The target is a response regulator from the Rhizobium/Agrobacterium group.

Target sequence: MTEKPLHVLVAEKQALIAIEIEVVLTEVAGGKITVCLPRDMPLRLSETRYDVVLIDATIMPEQNRTRFDLIRSHDAGVVFLTSFDEVPGFNQPEPGFALLTKPFDEQRLLAAVFEAAANRDPMGTGSETKIKGNGADQGPNR

Starting minibinder sequence: SAKLEEILAPYPFEEVVNEALEYVILKENGGRPDPLTRRVQRFLYNYFKKQYKKVKNKKIKKMIKIVIKKLKKILQ

Modelled complex:
Amino acid sequence: MTEKPLHVLVAEKQALIAIEIEVVLTEVAGGKITVCLPRDMPLRLSETRYDVVLIDATIMPEQNRTRFDLIRSHDAGVVFLTSFDEVPGFNQPEPGFALLTKPFDEQRLLAAVFEAAANRDPMGTGSETKIKGNGADQGPNR
Amino acid sequence: SAKLEEILAPYPFEEVVNEALEYVILKENGGRPDPLTRRVQRFLYNYFKKQYKKVKNKKIKKMIKIVIKKLKKILQ
Repeated sequence: MTEKPLHVLVAEKQALIAIEIEVVLTEVAGGKITVCLPRDMPLRLSETRYDVVLIDATIMPEQNRTRFDLIRSHDAGVVFLTSFDEVPGFNQPEPGFALLTKPFDEQRLLAAVFEAAANRDPMGTGSETKIKGNGADQGPNR
Repeated sequence: SAKLEEILAPYPFEEVVNEALEYVILKENGGRPDPLTRRVQRFLYNYFKKQYKKVKNKKIKKMIKIVIKKLKKILQ
């Protein structure tokens, strides 16, 4: 009763990939999915809160960094979709960062989304909305 | 399935047709398109069968017919 379904924004330029992501995330995670084109992502972020944004990585490190920082400024995790084992502009782990290599399967998509959501607040910022009465014994890995 | 059609709203219809055509052609020729689950393949098949009846542009209608035919083979 304490877990809400994740609200995920899919900023994807290819319609068929967006539909595949919607189907997988809805069937397995039960989350709310909103789809937009990448150029509309800033507007969507200003209108509604999201837990995670999935977006294609580009070959331009500065563009990836700018998009990551924008998404993180709205307290959402980021999953970069990429055809390589890296995202240009990112050399080490960062809070709220996850990478998903294409082609991907259902399990890897889910893992990336949950990782990005869970790692938004490594210092427990998200737990400020921490509910009631259990601030003592919650393990850091939960 | 009305929910999945809503996902298509941001995308121009011709672009959706082109993506589907590319997918089925790559899959037929042994290429590696991004994978689609059987549920999505079935959705696209039914969606394009419906659109085929509505579309008037002859070029687009021909492309949709190819997509339908190849999706049917993929789904068998």

All structures and binding outcomes here are computed predictions, not measurements.

## Variant 1: L8->A

L8, in the binder's first helix, rests against target I19. What does L8->A do to target engagement?

Result: Predicted engagement is far weaker. Alanine hardly reaches I19, and the interface shifts elsewhere, with binder T37 losing a hydrogen bond to target E20. Leucine's longer hydrophobic side chain probably helps seat the helix. The starting design remains the baseline.

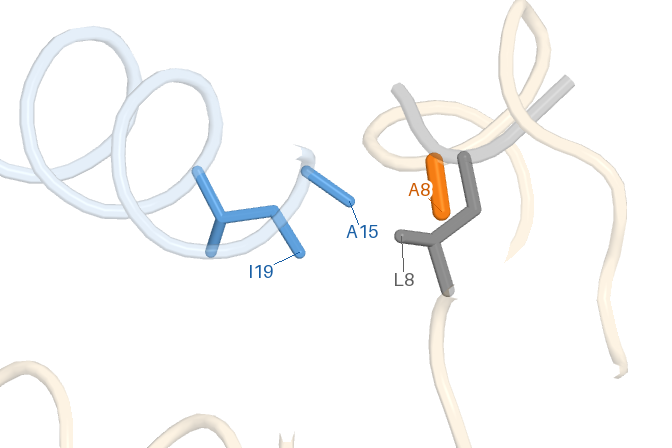
L8->A near target A15 and I19, with the old side chain in gray, the new one in orange and target residues in blue. The close-ups each come from a single predicted structure, whose polar contacts are dashed; the text counts only contacts that most of the models share.

## Variant 2: D34->Y

Binder D34 sits in a loop and touches target I17. Does D34->Y favour or disfavour binding?

Result: It is predicted to do neither. Tyrosine keeps the I17 contact and spreads across target E20, K102, P103 and F104. Covering more of this surface is apparently not enough to improve on the baseline.

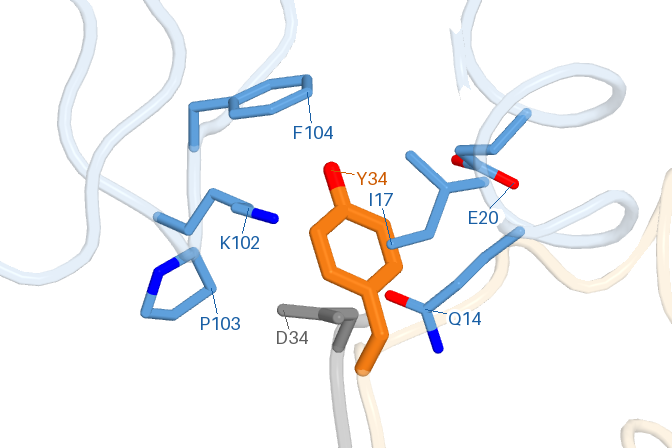
D34->Y with target I17, E20, K102, P103 and F104.

## Variant 3: Y11->A

Binder loop residue Y11 hydrogen-bonds to the backbone of target E12 and nestles among K13, Q14, A15, A18, V35 and L37. Does Y11->A improve affinity?

Result: No, predicted affinity drops sharply. The binder can no longer be placed reliably on the target, so its new contacts are unknown. Cutting the ring back to a methyl group likely removes an anchor that supplies both packing and a hydrogen bond.

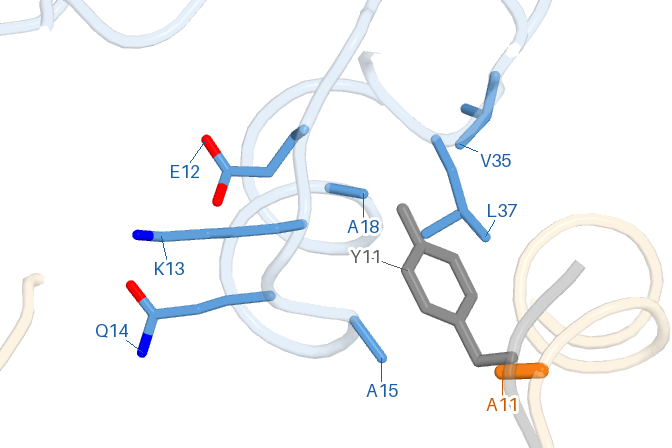
Y11->A laid onto the baseline's pose, with target E12, K13, Q14, A15, A18, V35 and L37.

## Variant 4: Y11->H

Y11->H puts a smaller ring in place of the same binder tyrosine, with its broad packing and its bond to target E12. Would the binder hold on more firmly?

Result: No, it is expected to hold about as firmly as before. Histidine hydrogen-bonds to the backbone of target K13 and touches A15, while binder L4 picks up target I19. Taken with the alanine result, this suggests that a ring able to bond to the target's loop can suffice, even with less packing.

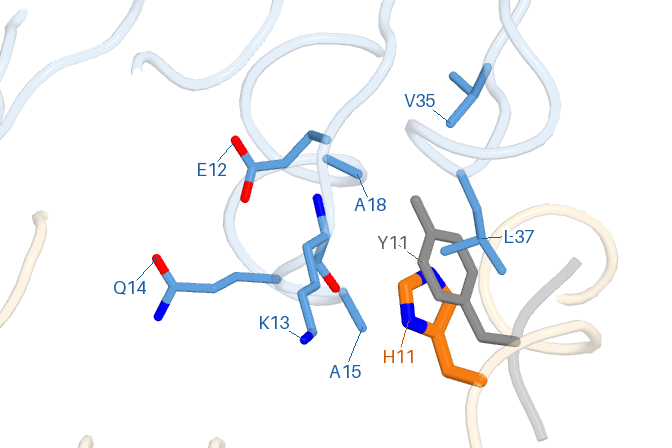
Y11->H among target E12, K13, Q14, A15, A18, V35 and L37.

## Variant 5: K3->N

K3, in the binder's first helix, makes no consistent contact with the target. Would you keep K3->N or drop it?

Result: Either way, predicted binding hardly shifts. Asparagine finds no lasting partner either, and a lost contact between binder R39 and target V23 has no evident cost. The baseline keeps K3.

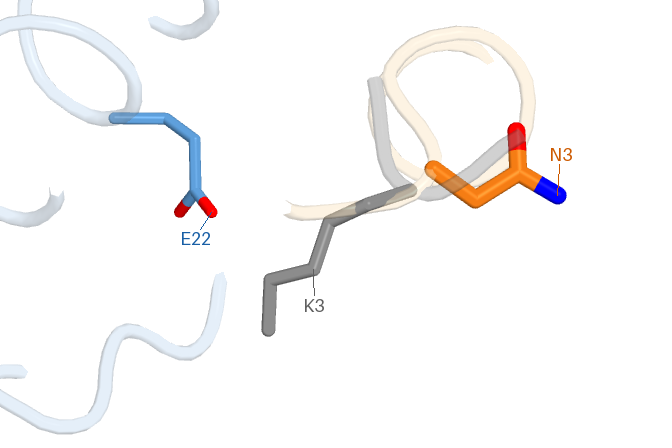
K3->N with target E22.

## Variant 6: E15->S

E15 belongs to the binder's second helix and has no regular partner on the target. How should E15->S affect engagement?

Result: Engagement is predicted to stay about the same. Serine also stays out of the interface, which probably explains why losing glutamate's length and charge matters so little.

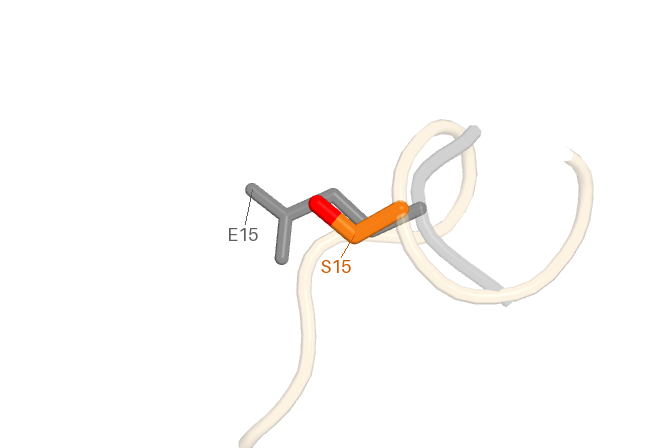
E15->S, with no target residue near enough to show.

## Variant 7: A20->W

Binder A20, also in the second helix, only grazes target L16. Is A20->W favourable or unfavourable for binding?

Result: It is strongly unfavourable in the prediction. No dependable bound arrangement emerges, so there are no new contacts to inspect. One plausible reading is that tryptophan is too bulky for this space, crowding either target L16 or the binder's own fold.

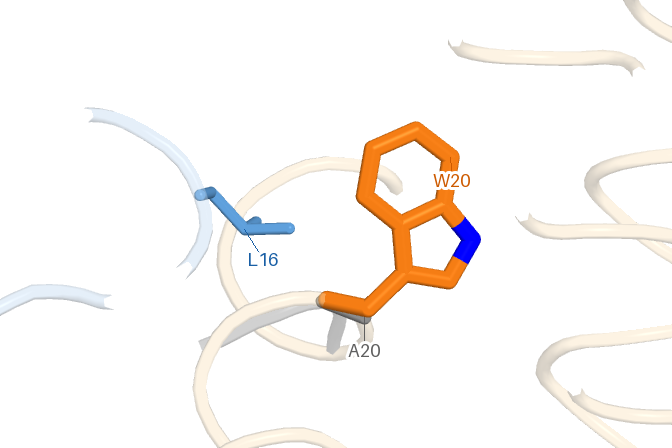
A20->W beside target L16.

## Variant 8: I7->K

I7, in the binder's first helix, lies against target A18, I19, E22 and V35. Can you tell whether I7->K improves affinity?

Result: Yes, predicted affinity improves. Lysine gives up A18 and I19 but still touches E22 and V35, adding a salt bridge to E22 and a hydrogen bond to the backbone of target I33. Binder L4 also gains target E22, and binder P10 meets target V35 and C36. Lysine likely suits this spot because its carbon chain can pack while its charged tip reaches polar partners. This variant becomes the baseline.

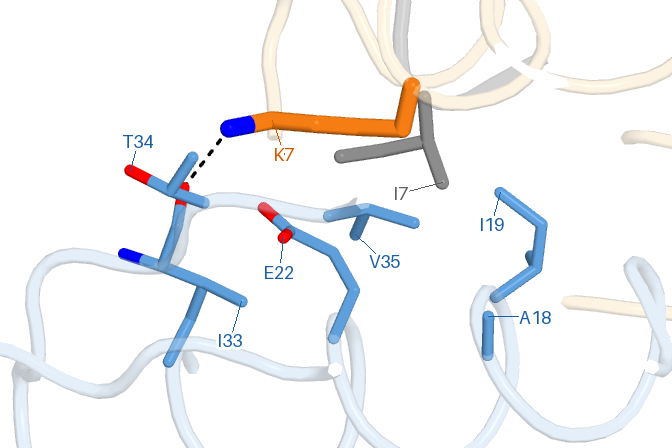
I7->K with target A18, I19, E22, I33 and V35.

## Variant 9: L36->R

In the new baseline, binder loop residue L36 leans on target L16. With L36->R, would the grip be firmer?

Result: No, the modelled grip is about as firm as before. R36 hydrogen-bonds to target E20 through its own backbone and also bonds to the backbone of target F104, while binder Y23 takes up contact with L16. However, the arginine lands near target R108, and repulsion between the positive charges may cancel those gains.

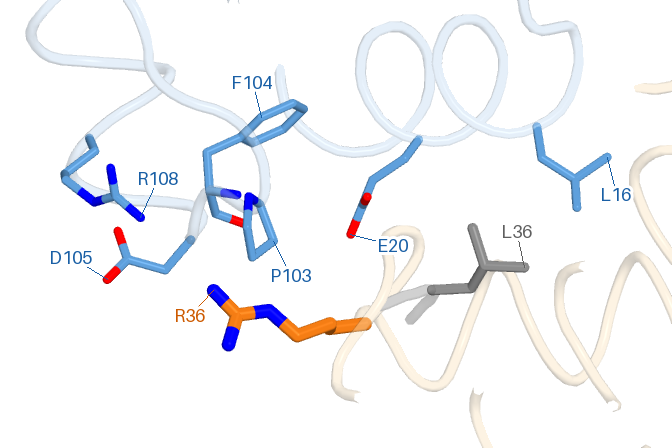
L36->R with target L16, E20, F104 and R108.

## Variant 10: L8->K

Back in the first helix, binder L8 meets the hydrophobic side chain of target I19. Is L8->K one to keep or drop?

Result: Drop it, as predicted binding suffers badly. Lysine makes no stable contact with the target, and binder L4 loses its packing against target E22 and V23. Both alanine and lysine do poorly here, suggesting that I19 needs a partner that is both large enough and nonpolar.

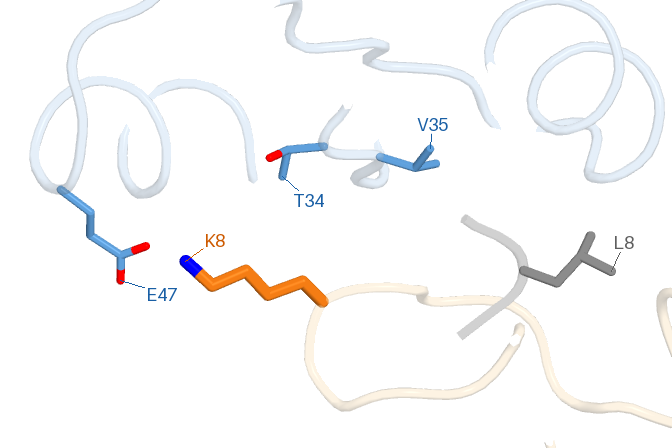
L8->K with target T34, V35 and E47, the old binder laid onto the new pose.

## Variant 11: S1->N

S1, at the binder's amino terminus, has no persistent contact with the target. What would you predict for engagement after S1->N?

Result: Computed engagement is essentially unchanged. Asparagine also remains clear of the target, so this end of the chain probably contributes little to the interface.

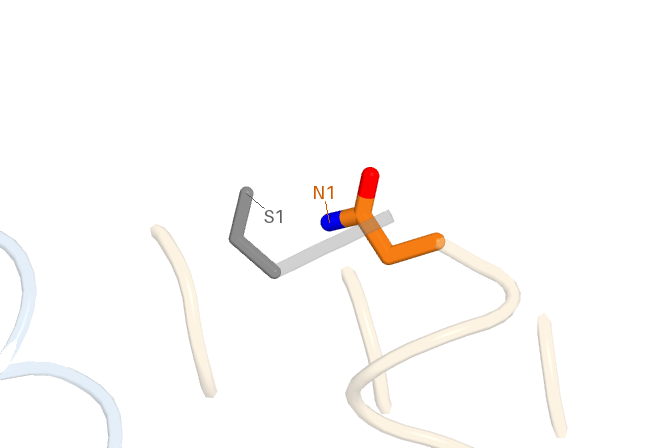
S1->N, the old binder laid onto the new pose, with no target residue close enough to show.

## Variant 12: D34->Q

Binder loop position 34 still holds an aspartate that touches target I17. Does D34->Q help or hinder binding?

Result: It helps predicted binding. Glutamine retains I17, reaches target P103 and F104, and hydrogen-bonds to the F104 backbone. Tyrosine also removes the negative charge and reaches this target loop, yet brings no gain, so the amide's hydrogen bond is the likelier explanation. D34->Q joins I7->K in the baseline.

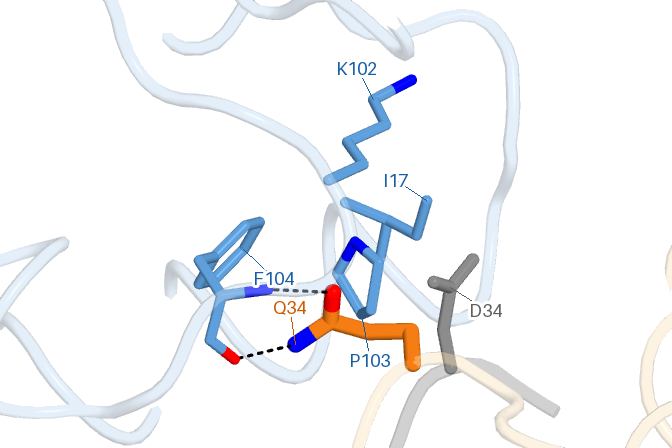
D34->Q with target I17, K102, P103 and F104.

## Variant 13: R39->M

R39, in the binder's third helix, lies along target V23 and E27 and forms a salt bridge with E27. Does R39->M raise affinity?

Result: No, predicted affinity holds steady. Methionine loses the salt bridge but touches both residues, suggesting that a long side chain's packing matters more here than its charge. The baseline keeps R39.

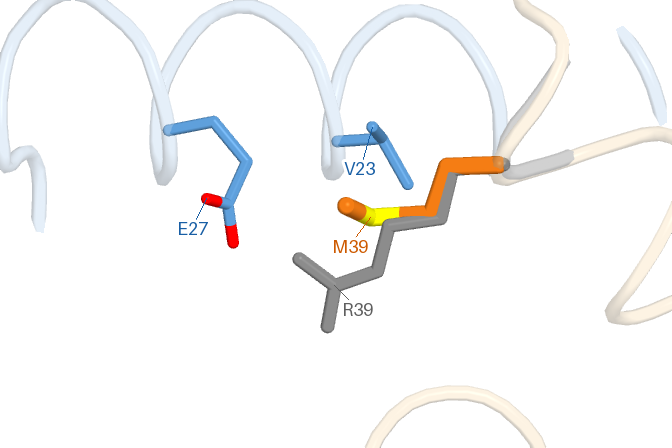
R39->M beside target V23 and E27.

## Variant 14: L44->R

Further along the third helix, binder L44 contacts target L16. Would a binder carrying L44->R hold the target more tightly?

Result: No, its predicted hold is much looser. Arginine still touches L16, and binder R39 loses target V23, so the contacts alone do not explain so large a drop. Placing a charged group against a hydrophobic surface may carry a heavy cost.

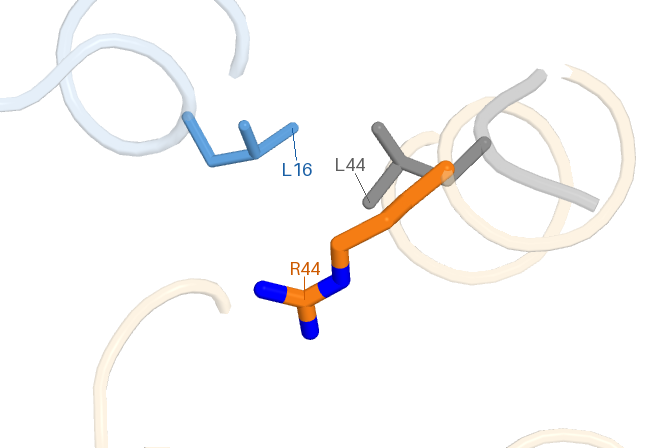
L44->R beside target L16.

## Variant 15: V40->T

Binder V40, in the same helix, sits against target I19, E20 and V23. Should V40->T stay or go?

Result: Either would do, since computed binding barely moves. Threonine trades that packing for a hydrogen bond to E20, and binder Y23 gains contact with target L16. These gains plausibly balance the loss, and V40 stays in the baseline.

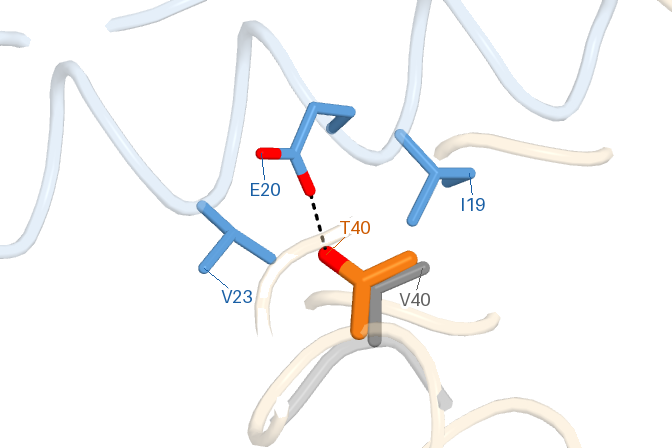
V40->T with target I19, E20 and V23.

## Variant 16: L4->Y

L4, in the binder's first helix, touches target E22 and V23. What follows for engagement from L4->Y?

Result: Engagement is predicted to weaken. Tyrosine keeps both contacts and adds a hydrogen bond to target E27, but binder F43 loses touch with target I19. The larger ring may disturb nearby hydrophobic packing by more than the new bond repays.

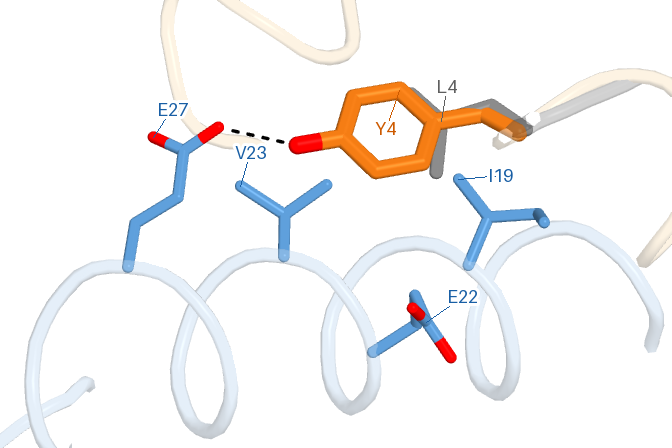
L4->Y with target I19, E22, V23 and E27.

## Variant 17: L4->E

L4->E replaces the same binder leucine, which rests on target E22 and V23. Does this substitution favour binding or work against it?

Result: It works against predicted binding. Glutamate still touches V23 but brings its negative charge close to E22. Binder K7 loses its salt bridge to E22, and binder Y11 loses contact with target K13. Repulsion is a likely contributor, and together with the tyrosine result this points to a preference for a medium-sized nonpolar residue.

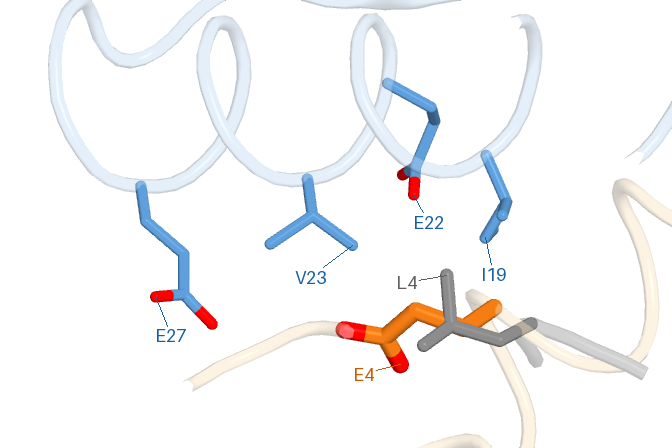
L4->E with target I19, E22, V23 and E27.

## What this target wants

The best design in the series is variant 12, which carries I7->K and D34->Q and is predicted to bind far better than the start.

Final sequence: SAKLEEKLAPYPFEEVVNEALEYVILKENGGRPQPLTRRVQRFLYNYFKKQYKKVKNKKIKKMIKIVIKKLKKILQ

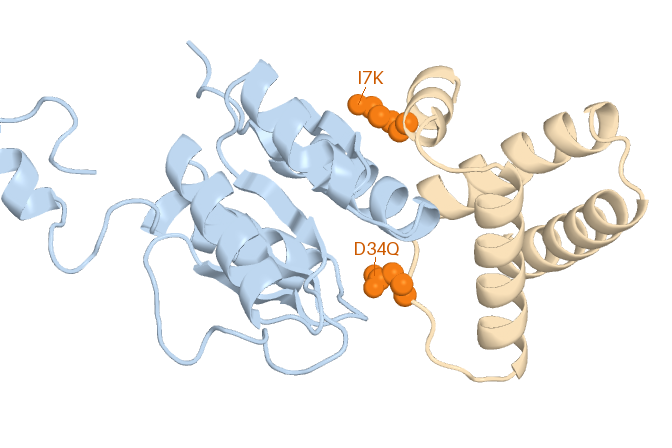
The final complex, with the target in pale blue, the binder in pale orange and the side chains from I7->K and D34->Q as orange spheres.

The predictions favour hydrophobic cover for L16, I19 and V23 on the target's helix. Binder L44, L8 and L4 provide it, with F43 alongside, and leucine beats every replacement tried at those three positions. Binder position 11 appears to need a ring that can hydrogen-bond to the target's backbone, whether tyrosine or histidine.

Around that patch, the predictions favour polar side chains with specific partners: binder K7 for target E22 and the I33 backbone, and binder Q34 for the backbone of target F104. Binder E19 bonds to the backbone of target A15 and L16, and binder T37 to target E20, though no variant tests either. Binder positions 36, 39 and 40 tolerate the substitutions tried, as do 1, 3 and 15 outside the interface.

The changes to avoid in the binder, by these predictions, are alanine at 8 or 11, a bulky ring at 4 or 20, positive charge at 8 or 44, and negative charge at 4, beside target E22.